The target is a type II toxin-antitoxin system VapC family toxin from Spirosomataceae, possibly one domain of it.

Target sequence: MIYFDTDVLINYLIEQDSVKNQKAIQLYQEASKNGVFFCSLLCLQEAAFVLARLKVSANDIKTMVDGLMTSQTVNYDVVNYRRAIELARKIGFQNINDCIHTALAETHCKELYTFNQSDFKKIQKHTQLK

Starting antibody Fv, numbered sequentially along each chain: VH: EVQLQESGPSLVKPSQTLSLTCSVTGDFIINDIWSWIRKFPGNKLEYMGYIASGGRYYYHPSLKSRISITRDTSKNQYYLQLNSVTTEDTATYYCASRNDIVWGAGTTVTVSS VL: DIVLTQSPATLSVTPGDSVSLSCRASQSVESLLHWYQQKSHESPRLLIKYATTLASGIPSRFSGSGSGTDFTLSINSVETEDFGMYFCQQAYSRLRTFGGGTKLEIK

Co-folded model of the target and the binder:
């Protein structure tokens, strides 16, 4: 399974940056075709909020978010939370959401996709995710 | 799976407005980005622009003053409107999806007196 | 604007020959390039997406290679149904642009 972070999902759903949009489309289509697409309810929650801030209509947001949901979509639990706190102690709590994404990806996936490499460089030192 | 079909007039007089409809089946229009592309006599292709969810759109700079691309999600259709046409707008017009990369059959529009 | 230059303009071959069609971009488009086939009186058909990915339903004799500015569409053992026009299209900028096309014709 491959964990898609919120930034990749937003760039898939709407075109803010043409290059990132096309890359996100390519990544999603390949992962979906191969049955390895994964996202969490935290990703969908964050995406819905960002889409609302971008003035996407409520009906469009619902369809977009529902379209990304799979039978493997999960929320984080206490074990994921504790792992995320351990990561945040090492790299800083200002990145707590990225630590939660990482903890979920460690549990369910082998890889994590992101366009925000600077934030994840610090986390990569403390995880075996690619 | 996804199918696109253009409809509209085949003949338009100079200075009038060209209006075309693209009907989409097999997917909802909110799930993709929807383009209009035209092919001139002599096989030159021009990307005219697109409409996307969230009220987002893009128009070719040379067409920006006279083009409009709109959609109606309840009908699962999107539209091209090109104002003040000239004979240089004679072309085959295609609707196309960007994510699935599917083209409609095309409709030939002649601009002539 | 990103200009795509296709060469040759016309390529005459006998069925069974293997051919390569070139597309060169005026600036890097990374791997964001698509190849289409268009036969007379038909709509364009996607052959290759993202420079190298074979589209669904396309025979494996078609392949794509390249990145950055130089791209190639290859057809191994051309069949009679392969004759027609071939276009490249970049998906890097909002203003999508197309190459001028290569006509593949029977010798």
């Amino acid at each position: 399974m491959i964990y898609f972070d919120t930034d990749v999902l937003i760039n898939y759903l709407i075109e803010q940056d043409s290059v990132k949009n096309q890359k996100a489309i390519q990544l999603y289509q390949e992962a979906s075709k191969n049955g390895v697409f994964f996202c969490s309810l935290l990703c969908l929650q964050e995406a819905a909020f960002v889409l609302a801030r971008l003035k996407v209509s409520a009906n469009d947001i619902k369809t977009m978010v529902d379209g990304l949901m799979t039978s493997q979509t999960v929320n984080y639990d206490v074990v994921n939370y504790r792992r995320a706190i351990e990561l945040a102690r090492k790299i800083g709590f200002q990145n707590i959401n990225d630590c939660i994404h990482t903890a979920l990806a460690e549990t369910h996936c082998k890889e994590l996709y992101t366009f925000n490499q600077s934030d994840f460089k610090k986390i990569q030192k403390h995880t075996q995710l690619k | 799976e996804v199918q696109l079909q253009e409809s509209g007039p085949s003949l338009v007089k100079p200075s009038q407005t060209l209006s075309l409809t693209c009907s989409v089946t097999g997917d909802f229009i909110i799930n993709d980005i929807w383009s209009w592309i035209r092919k001139f006599p002599g096989n030159k292709l021009e990307y005219m622009g697109y409409i996307a969810s969230g009220g987002r759109y893009y128009y070719h700079p040379s067409l920006k003053s006279r083009i409009s691309i709109t959609r109606d999600t309840s009908k699962n259709q999107y539209y091209l409107q090109l104002n003040s046409v000239t004979t240089e707008d004679t072309a085959t017009y295609y609707c196309a999806s960007r994510n699935d990369i599917v083209w409609g059959a095309g409709t030939t529009v002649t601009v002539s007196s | 604007d990103i200009v795509l230059t296709q060469s040759p303009a016309t390529l005459s071959v006998t069925p069974g020959d293997s051919v390569s069609l070139s597309c060169r971009a005026s600036q890097s488009v990374e791997s964001l390039l698509h190849w289409y086939q268009q036969k007379s009186h038909e709509s364009p058909r996607l052959l290759i997406k993202y420079a190298t990915t074979l589209a669904s339903g396309i025979p494996s004799r078609f392949s794509g290679s390249g990145s950055g500015t130089d791209f190639t569409l290859s057809i191994n053992s051309v069949e009679t149904e392969d004759f027609g026009m071939y276009f490249c299209q970049q998906a890097y900028s909002r203003l999508r642009t197309f190459g001028g096309g290569t006509k593949l014709e029977i010798k």

All structures and binding effects described here are computed, not measured.

Problem: What do heavy-chain N31M + light-chain R96F do to the starting design?

Solution: Predicted affinity increases, and this variant becomes the reference. In CDR-H1, N31 only grazes target T63, whereas the longer, nonpolar methionine packs against T63 and M64. Light-chain position 96 makes little contact either way. Heavy-chain I33 gains packing on target E15, while heavy-chain R98 loses its bonds to E15 and N21. The methionine plausibly helps, but neither mutation is tested alone.

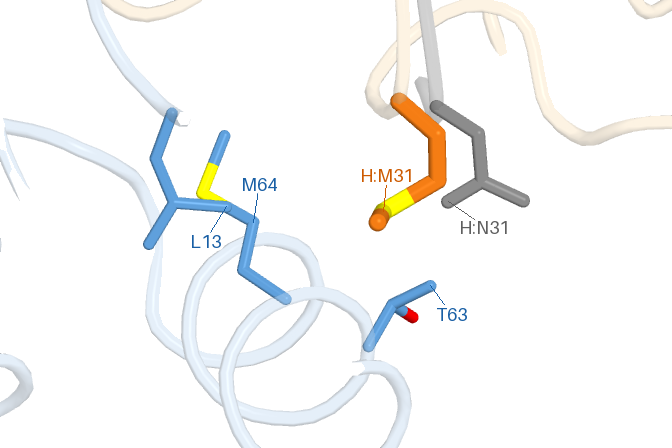
Heavy-chain N31M near target L13, T63 and M64, with the old side chain gray, the new one orange and target residues blue. Only one of the repeated predictions is pictured each time, with dashes for its possible hydrogen bonds; the text goes by what most predictions agree on, which may be fewer bonds.

Problem: How does heavy-chain N99F + light-chain Y50N compare with the reference?

Solution: The predicted loss is large. In the reference, N99 in CDR-H3 packs on target I25 and hydrogen-bonds to Q29 through its backbone, while Y50 in CDR-L2 lies against Q26. The variant cannot be placed reliably, so its contacts and the cause of the loss are uncertain.

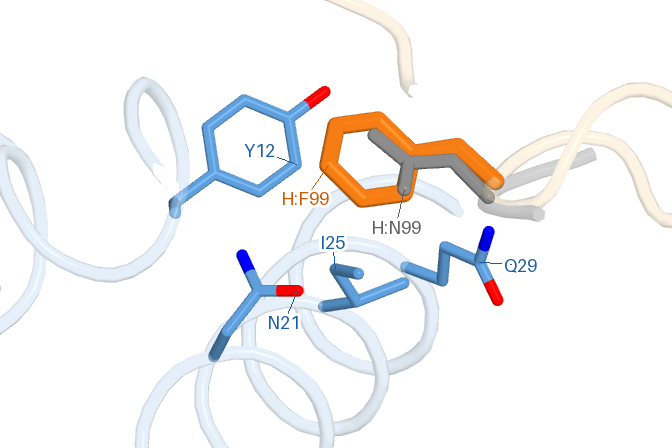
Heavy-chain N99F, overlaid on the earlier design's pose, with target Y12, N21, I25 and Q29.

Problem: What follows from heavy-chain R56L + light-chain K49T?

Solution: Predicted affinity decreases sharply. R56 in CDR-H2 hydrogen-bonds to the backbone of target E15, and framework K49 to target Q29. Leucine has no side-chain donor and threonine has little reach, so both bonds may be lost, though the modelled pose is too uncertain to tell.

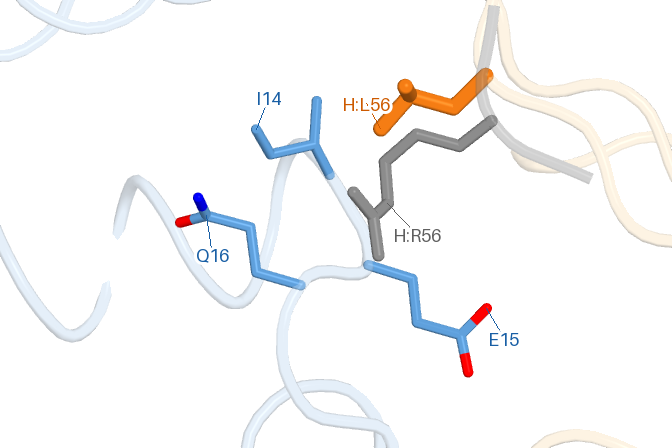
Heavy-chain R56L beside target I14, E15 and Q16.

Problem: What is the effect of heavy-chain I30V + Y58F?

Solution: The predicted effect is positive, and both mutations enter the reference. Valine keeps isoleucine's packing on target D60 and T63 and adds M64, perhaps because the smaller side chain settles closer to this helix. Position 58 has no stable target contact before or after, and its share is unknown.

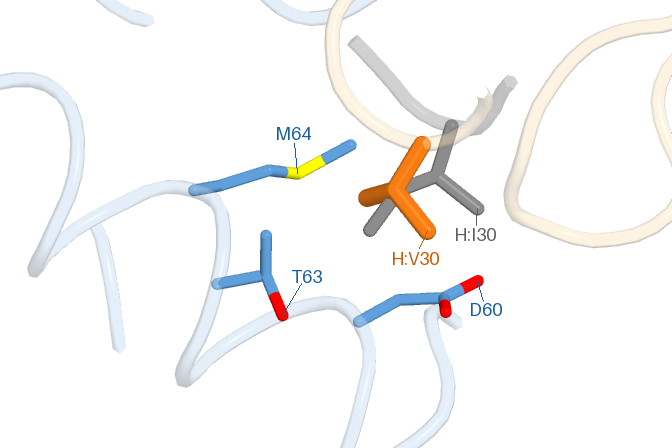
Heavy-chain I30V with target D60, T63 and M64.

Problem: How does heavy-chain M31N + D32N + S53I fare?

Solution: It brings a large predicted loss. Restoring asparagine at 31 gives up the packing on target T63 and M64, and position 32 stays out of steady contact. In CDR-H2, isoleucine reaches target L13, I14, V56 and M64 where serine made only glancing contact, but heavy-chain R56 no longer packs on I14. The new packing may not make up for what is lost.

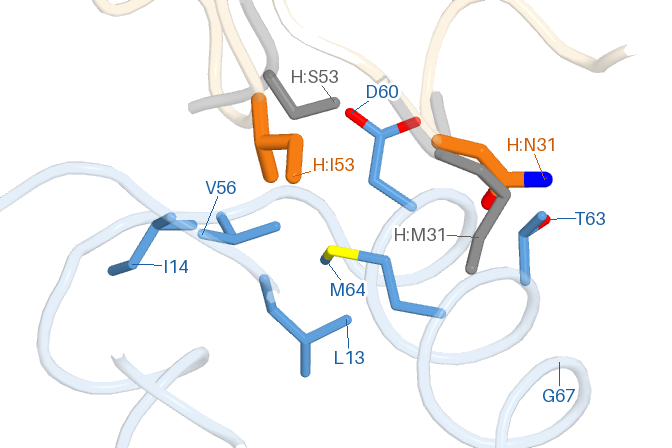
Heavy-chain S53I and M31N among target L13, I14, V56, D60, T63, M64 and G67.

Problem: What happens with heavy-chain N99R + light-chain Y92W?

Solution: Predicted affinity is essentially unchanged, so the reference stays. Arginine keeps the contacts with target I25 and Q29, packs on Y12 and hydrogen-bonds to its backbone. In CDR-L3, tryptophan repeats tyrosine's contacts with target S18 and V19. Heavy-chain F28 loses its packing on target T63.

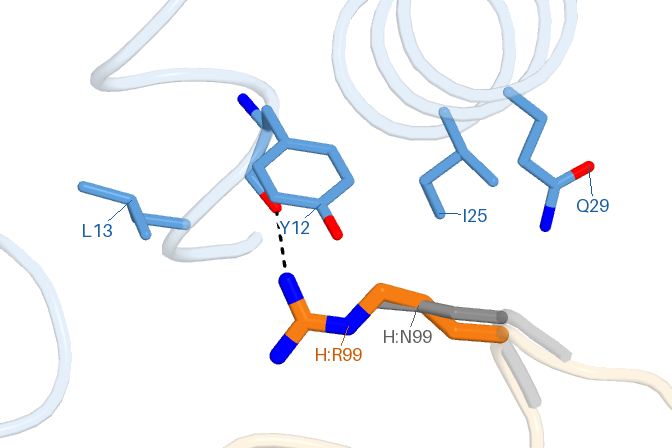
Heavy-chain N99R with target Y12, L13, I25 and Q29.

Problem: What does heavy-chain F28N do?

Solution: This single mutation yields a predicted gain and is carried forward. Both side chains pack on target T63, so the contacts do not explain the gain. A small polar residue may simply suit this CDR-H1 site better than an aromatic ring.

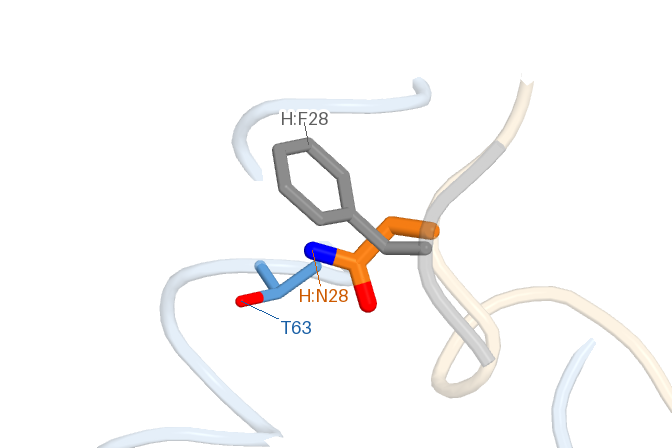
Heavy-chain F28N next to target T63.

Problem: What results from heavy-chain S53Q + N99A + light-chain Y50N?

Solution: Predicted affinity decreases greatly. Glutamine packs on target L13, I14 and M64 and bonds to the L13 backbone, while alanine retains the I25 and Q29 contacts. Light-chain N50 trades ring packing on target Q26 for a hydrogen bond, and light-chain A91 loses contact with Q22. Both variants carrying Y50N fare badly, suggesting that the ring matters.

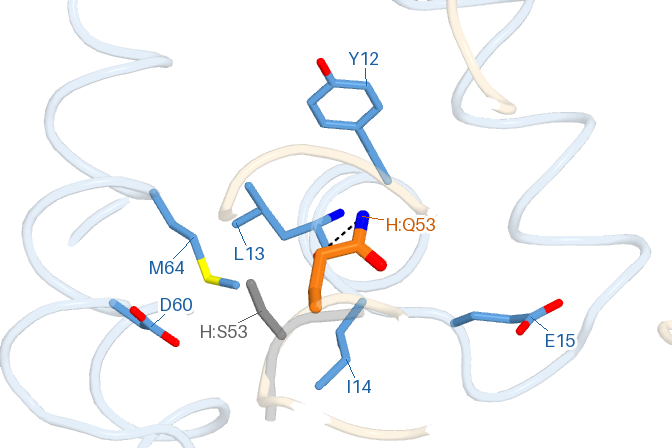
Heavy-chain S53Q with target Y12, L13, I14, E15, D60 and M64.

Problem: How does light-chain L32F + Y50H + A91M compare?

Solution: The predicted effect is negative. F32 adds target V19 to its Q22 packing, H50 stays on Q26, and M91 replaces packing on Q22 with a backbone hydrogen bond. However, light-chain E30 loses its salt bridge to target K23, and light-chain Y92 leaves S18 and V19. Added bulk near Q22 may displace these loops, outweighing new heavy-chain contacts with target L13 and N21.

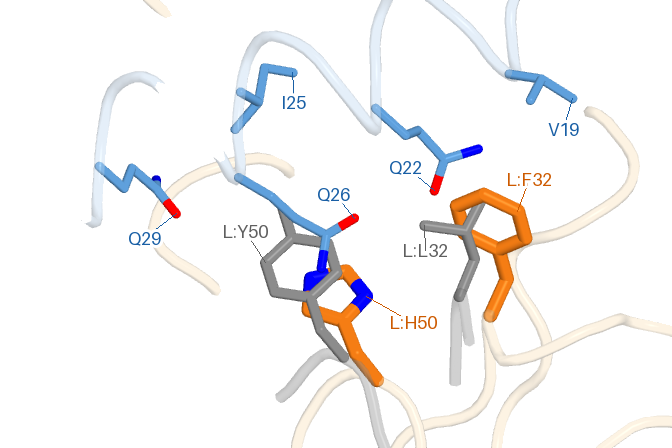
Light-chain L32F and Y50H with target V19, Q22, I25, Q26 and Q29.

Problem: What comes of heavy-chain G54T + N99Q?

Solution: The result is a predicted loss. Threonine packs on target I14 and V56, which glycine hardly engages, and glutamine adds packing and a hydrogen bond to Y12. Heavy-chain R56 exchanges its I14 packing for a salt bridge to E15. These mostly added contacts leave the loss unexplained.

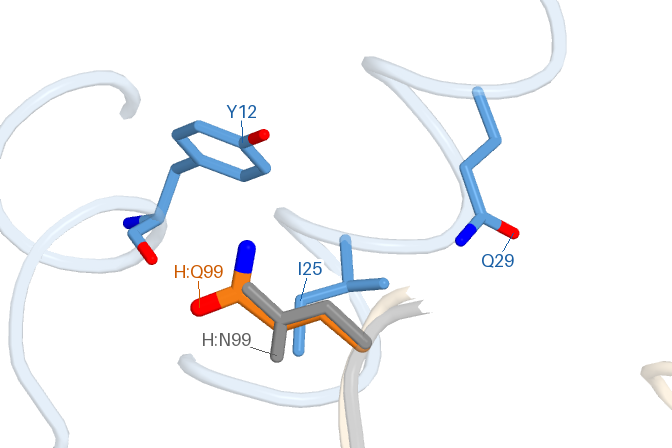
Heavy-chain N99Q with target Y12, I25 and Q29.

Problem: What about heavy-chain S53T + light-chain Y50G?

Solution: Predicted affinity decreases. Threonine packs on target D60 and M64, and light-chain R94 gains a backbone bond to S18. Glycine, lacking a side chain, scarcely meets target Q26, and losing tyrosine's broad surface there is a plausible cause.

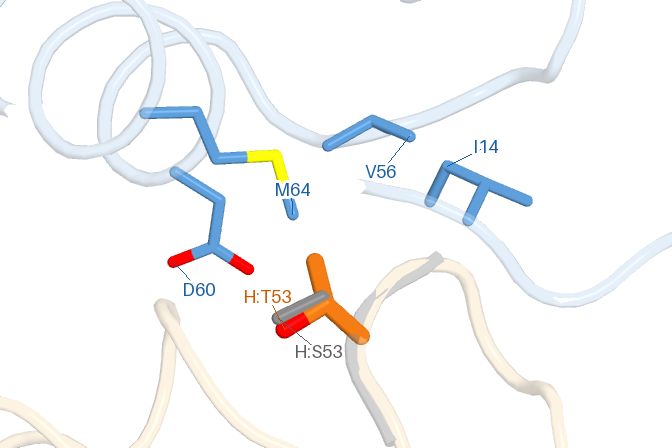
Heavy-chain S53T with target I14, V56, D60 and M64.

Problem: What is the outcome of heavy-chain Y50F + I101L + light-chain S31N?

Solution: Predicted affinity increases, and all three join the reference. Without its hydroxyl, heavy-chain F50 packs on target E15 instead of hydrogen-bonding to it. In CDR-L1, the longer asparagine bonds to target Q26, where serine had no steady contact. Position 101 has no lasting contact either way, but neighboring D100 gains a bond to target Q29, while light-chain Y92 loses its bond to S18. The new bonds may help, though no mutation is isolated.

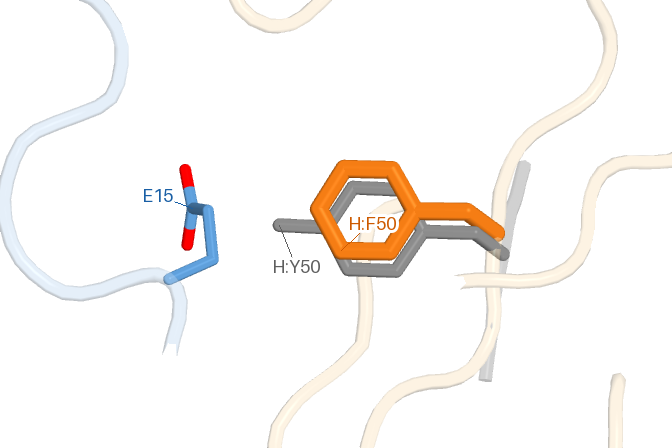
Heavy-chain Y50F beside target E15.

Problem: How does heavy-chain S53M + R98V perform?

Solution: Its predicted effect is negative. Methionine reaches target Y12 and L13, and valine, like arginine, only brushes Q22. Heavy-chain N28, M31 and D100 lose contacts with target T63, G67 and Q29, respectively. Every enlargement of S53 occurs in a losing variant, hinting that extra bulk here is unhelpful.

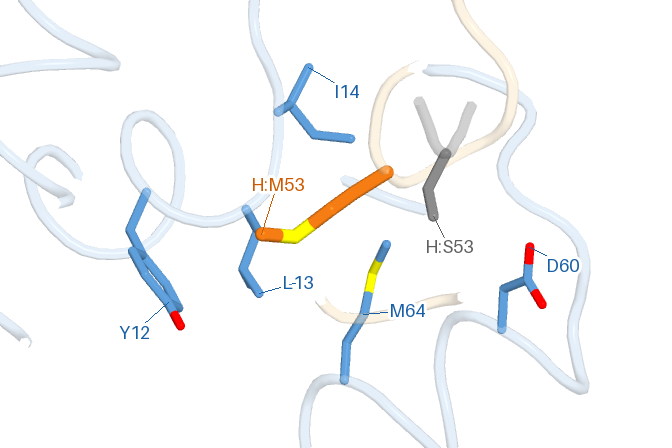
Heavy-chain S53M with target Y12, L13, I14, D60 and M64.

Problem: What does heavy-chain G54T + N99Q do in the current reference?

Solution: The pair again gives a predicted loss. Threonine now has no stable target contact, while glutamine bonds to both the side chain and backbone of target Y12. Heavy-chain R56 also gains a bond to the backbone of target L54. Once more, the contacts offer no clear cause.

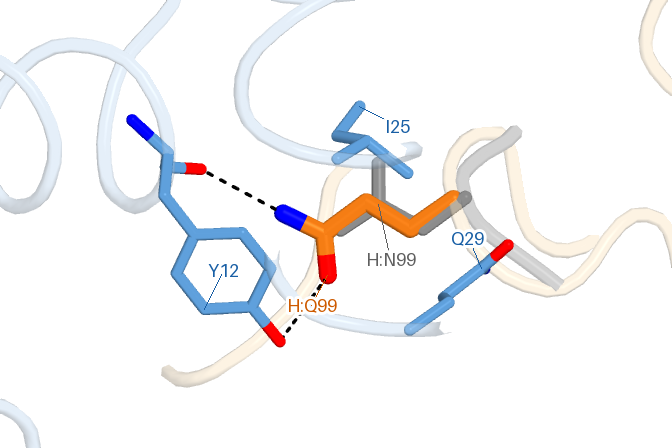
Heavy-chain N99Q near target Y12, I25 and Q29.

Problem: What follows from heavy-chain F50I + light-chain Y50W?

Solution: Predicted affinity decreases. Isoleucine loses the ring's packing on target E15, although light-chain R94 gains contact there. Tryptophan spreads beyond target Q26 to I25 and Q29, but light-chain N31 loses its bond to Q26, possibly crowded by the larger ring.

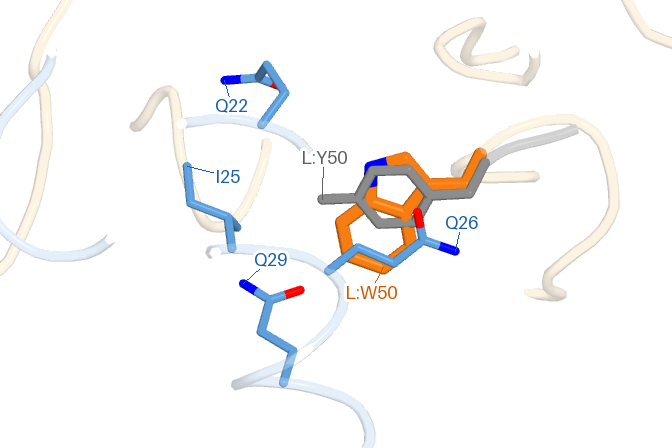
Light-chain Y50W with target Q22, I25, Q26 and Q29.

Problem: How does heavy-chain R56Q + N99Q fare?

Solution: There is a predicted loss. R56 packs on target I14 and bonds to the E15 backbone, whereas the shorter, neutral Q56 only skims that loop. Q99 again engages target Y12, and light-chain Y92 and R94 gain bonds to S18. Losing arginine's reach may contribute, though N99Q also appears only in losing variants.

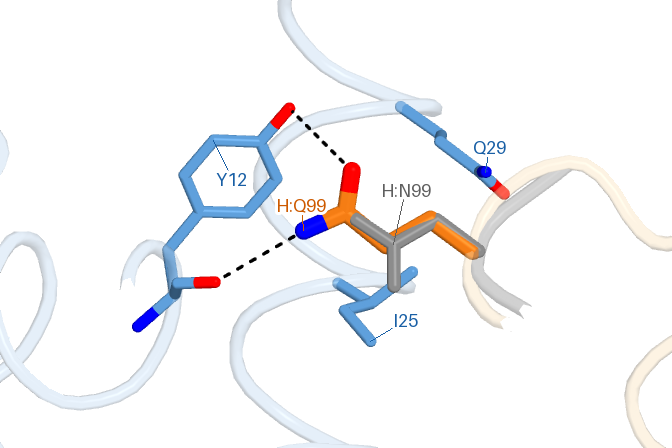
Heavy-chain N99Q alongside target Y12, I25 and Q29.

The best design combines heavy-chain F28N + I30V + N31M + Y50F + Y58F + I101L with light-chain S31N + R96F. Its predicted affinity is far above that of the start, and its interface is modelled with confidence.

Final sequence: VH: EVQLQESGPSLVKPSQTLSLTCSVTGDNIVMDIWSWIRKFPGNKLEYMGFIASGGRYFYHPSLKSRISITRDTSKNQYYLQLNSVTTEDTATYYCASRNDLVWGAGTTVTVSS VL: DIVLTQSPATLSVTPGDSVSLSCRASQSVENLLHWYQQKSHESPRLLIKYATTLASGIPSRFSGSGSGTDFTLSINSVETEDFGMYFCQQAYSRLFTFGGGTKLEIK

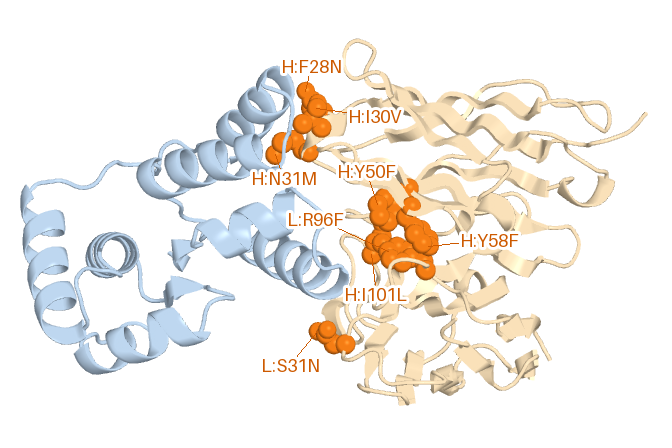
The final complex, with the target pale blue, the binder pale orange and side chains that differ from the start as orange spheres.

The predictions favor nonpolar heavy-chain V30 and M31 against the target helix bearing T63 and M64, with polar N28 alongside and R71 pairing with target D60. At the target's I14–E15 loop, they favor an aromatic ring at heavy-chain 50 and a long donor, arginine, at 56, while light-chain R94 forms a salt bridge to E15.

Along the target helix from V19 to Q29, they favor light-chain tyrosines at 50 and 92, modest side chains at 32 and 91, and acidic E30 opposite target K23. Light-chain N31 bonds to target Q26, while light-chain K49 and heavy-chain N99 and D100 bond to Q29.

The predictions disfavor enlarging heavy-chain S53 or G54, placing glutamine at heavy-chain 99, and replacing heavy-chain R56 or light-chain Y50, although these mutations are only tested in combinations. Extra contacts alone, including those to target Y12, do not ensure a predicted gain.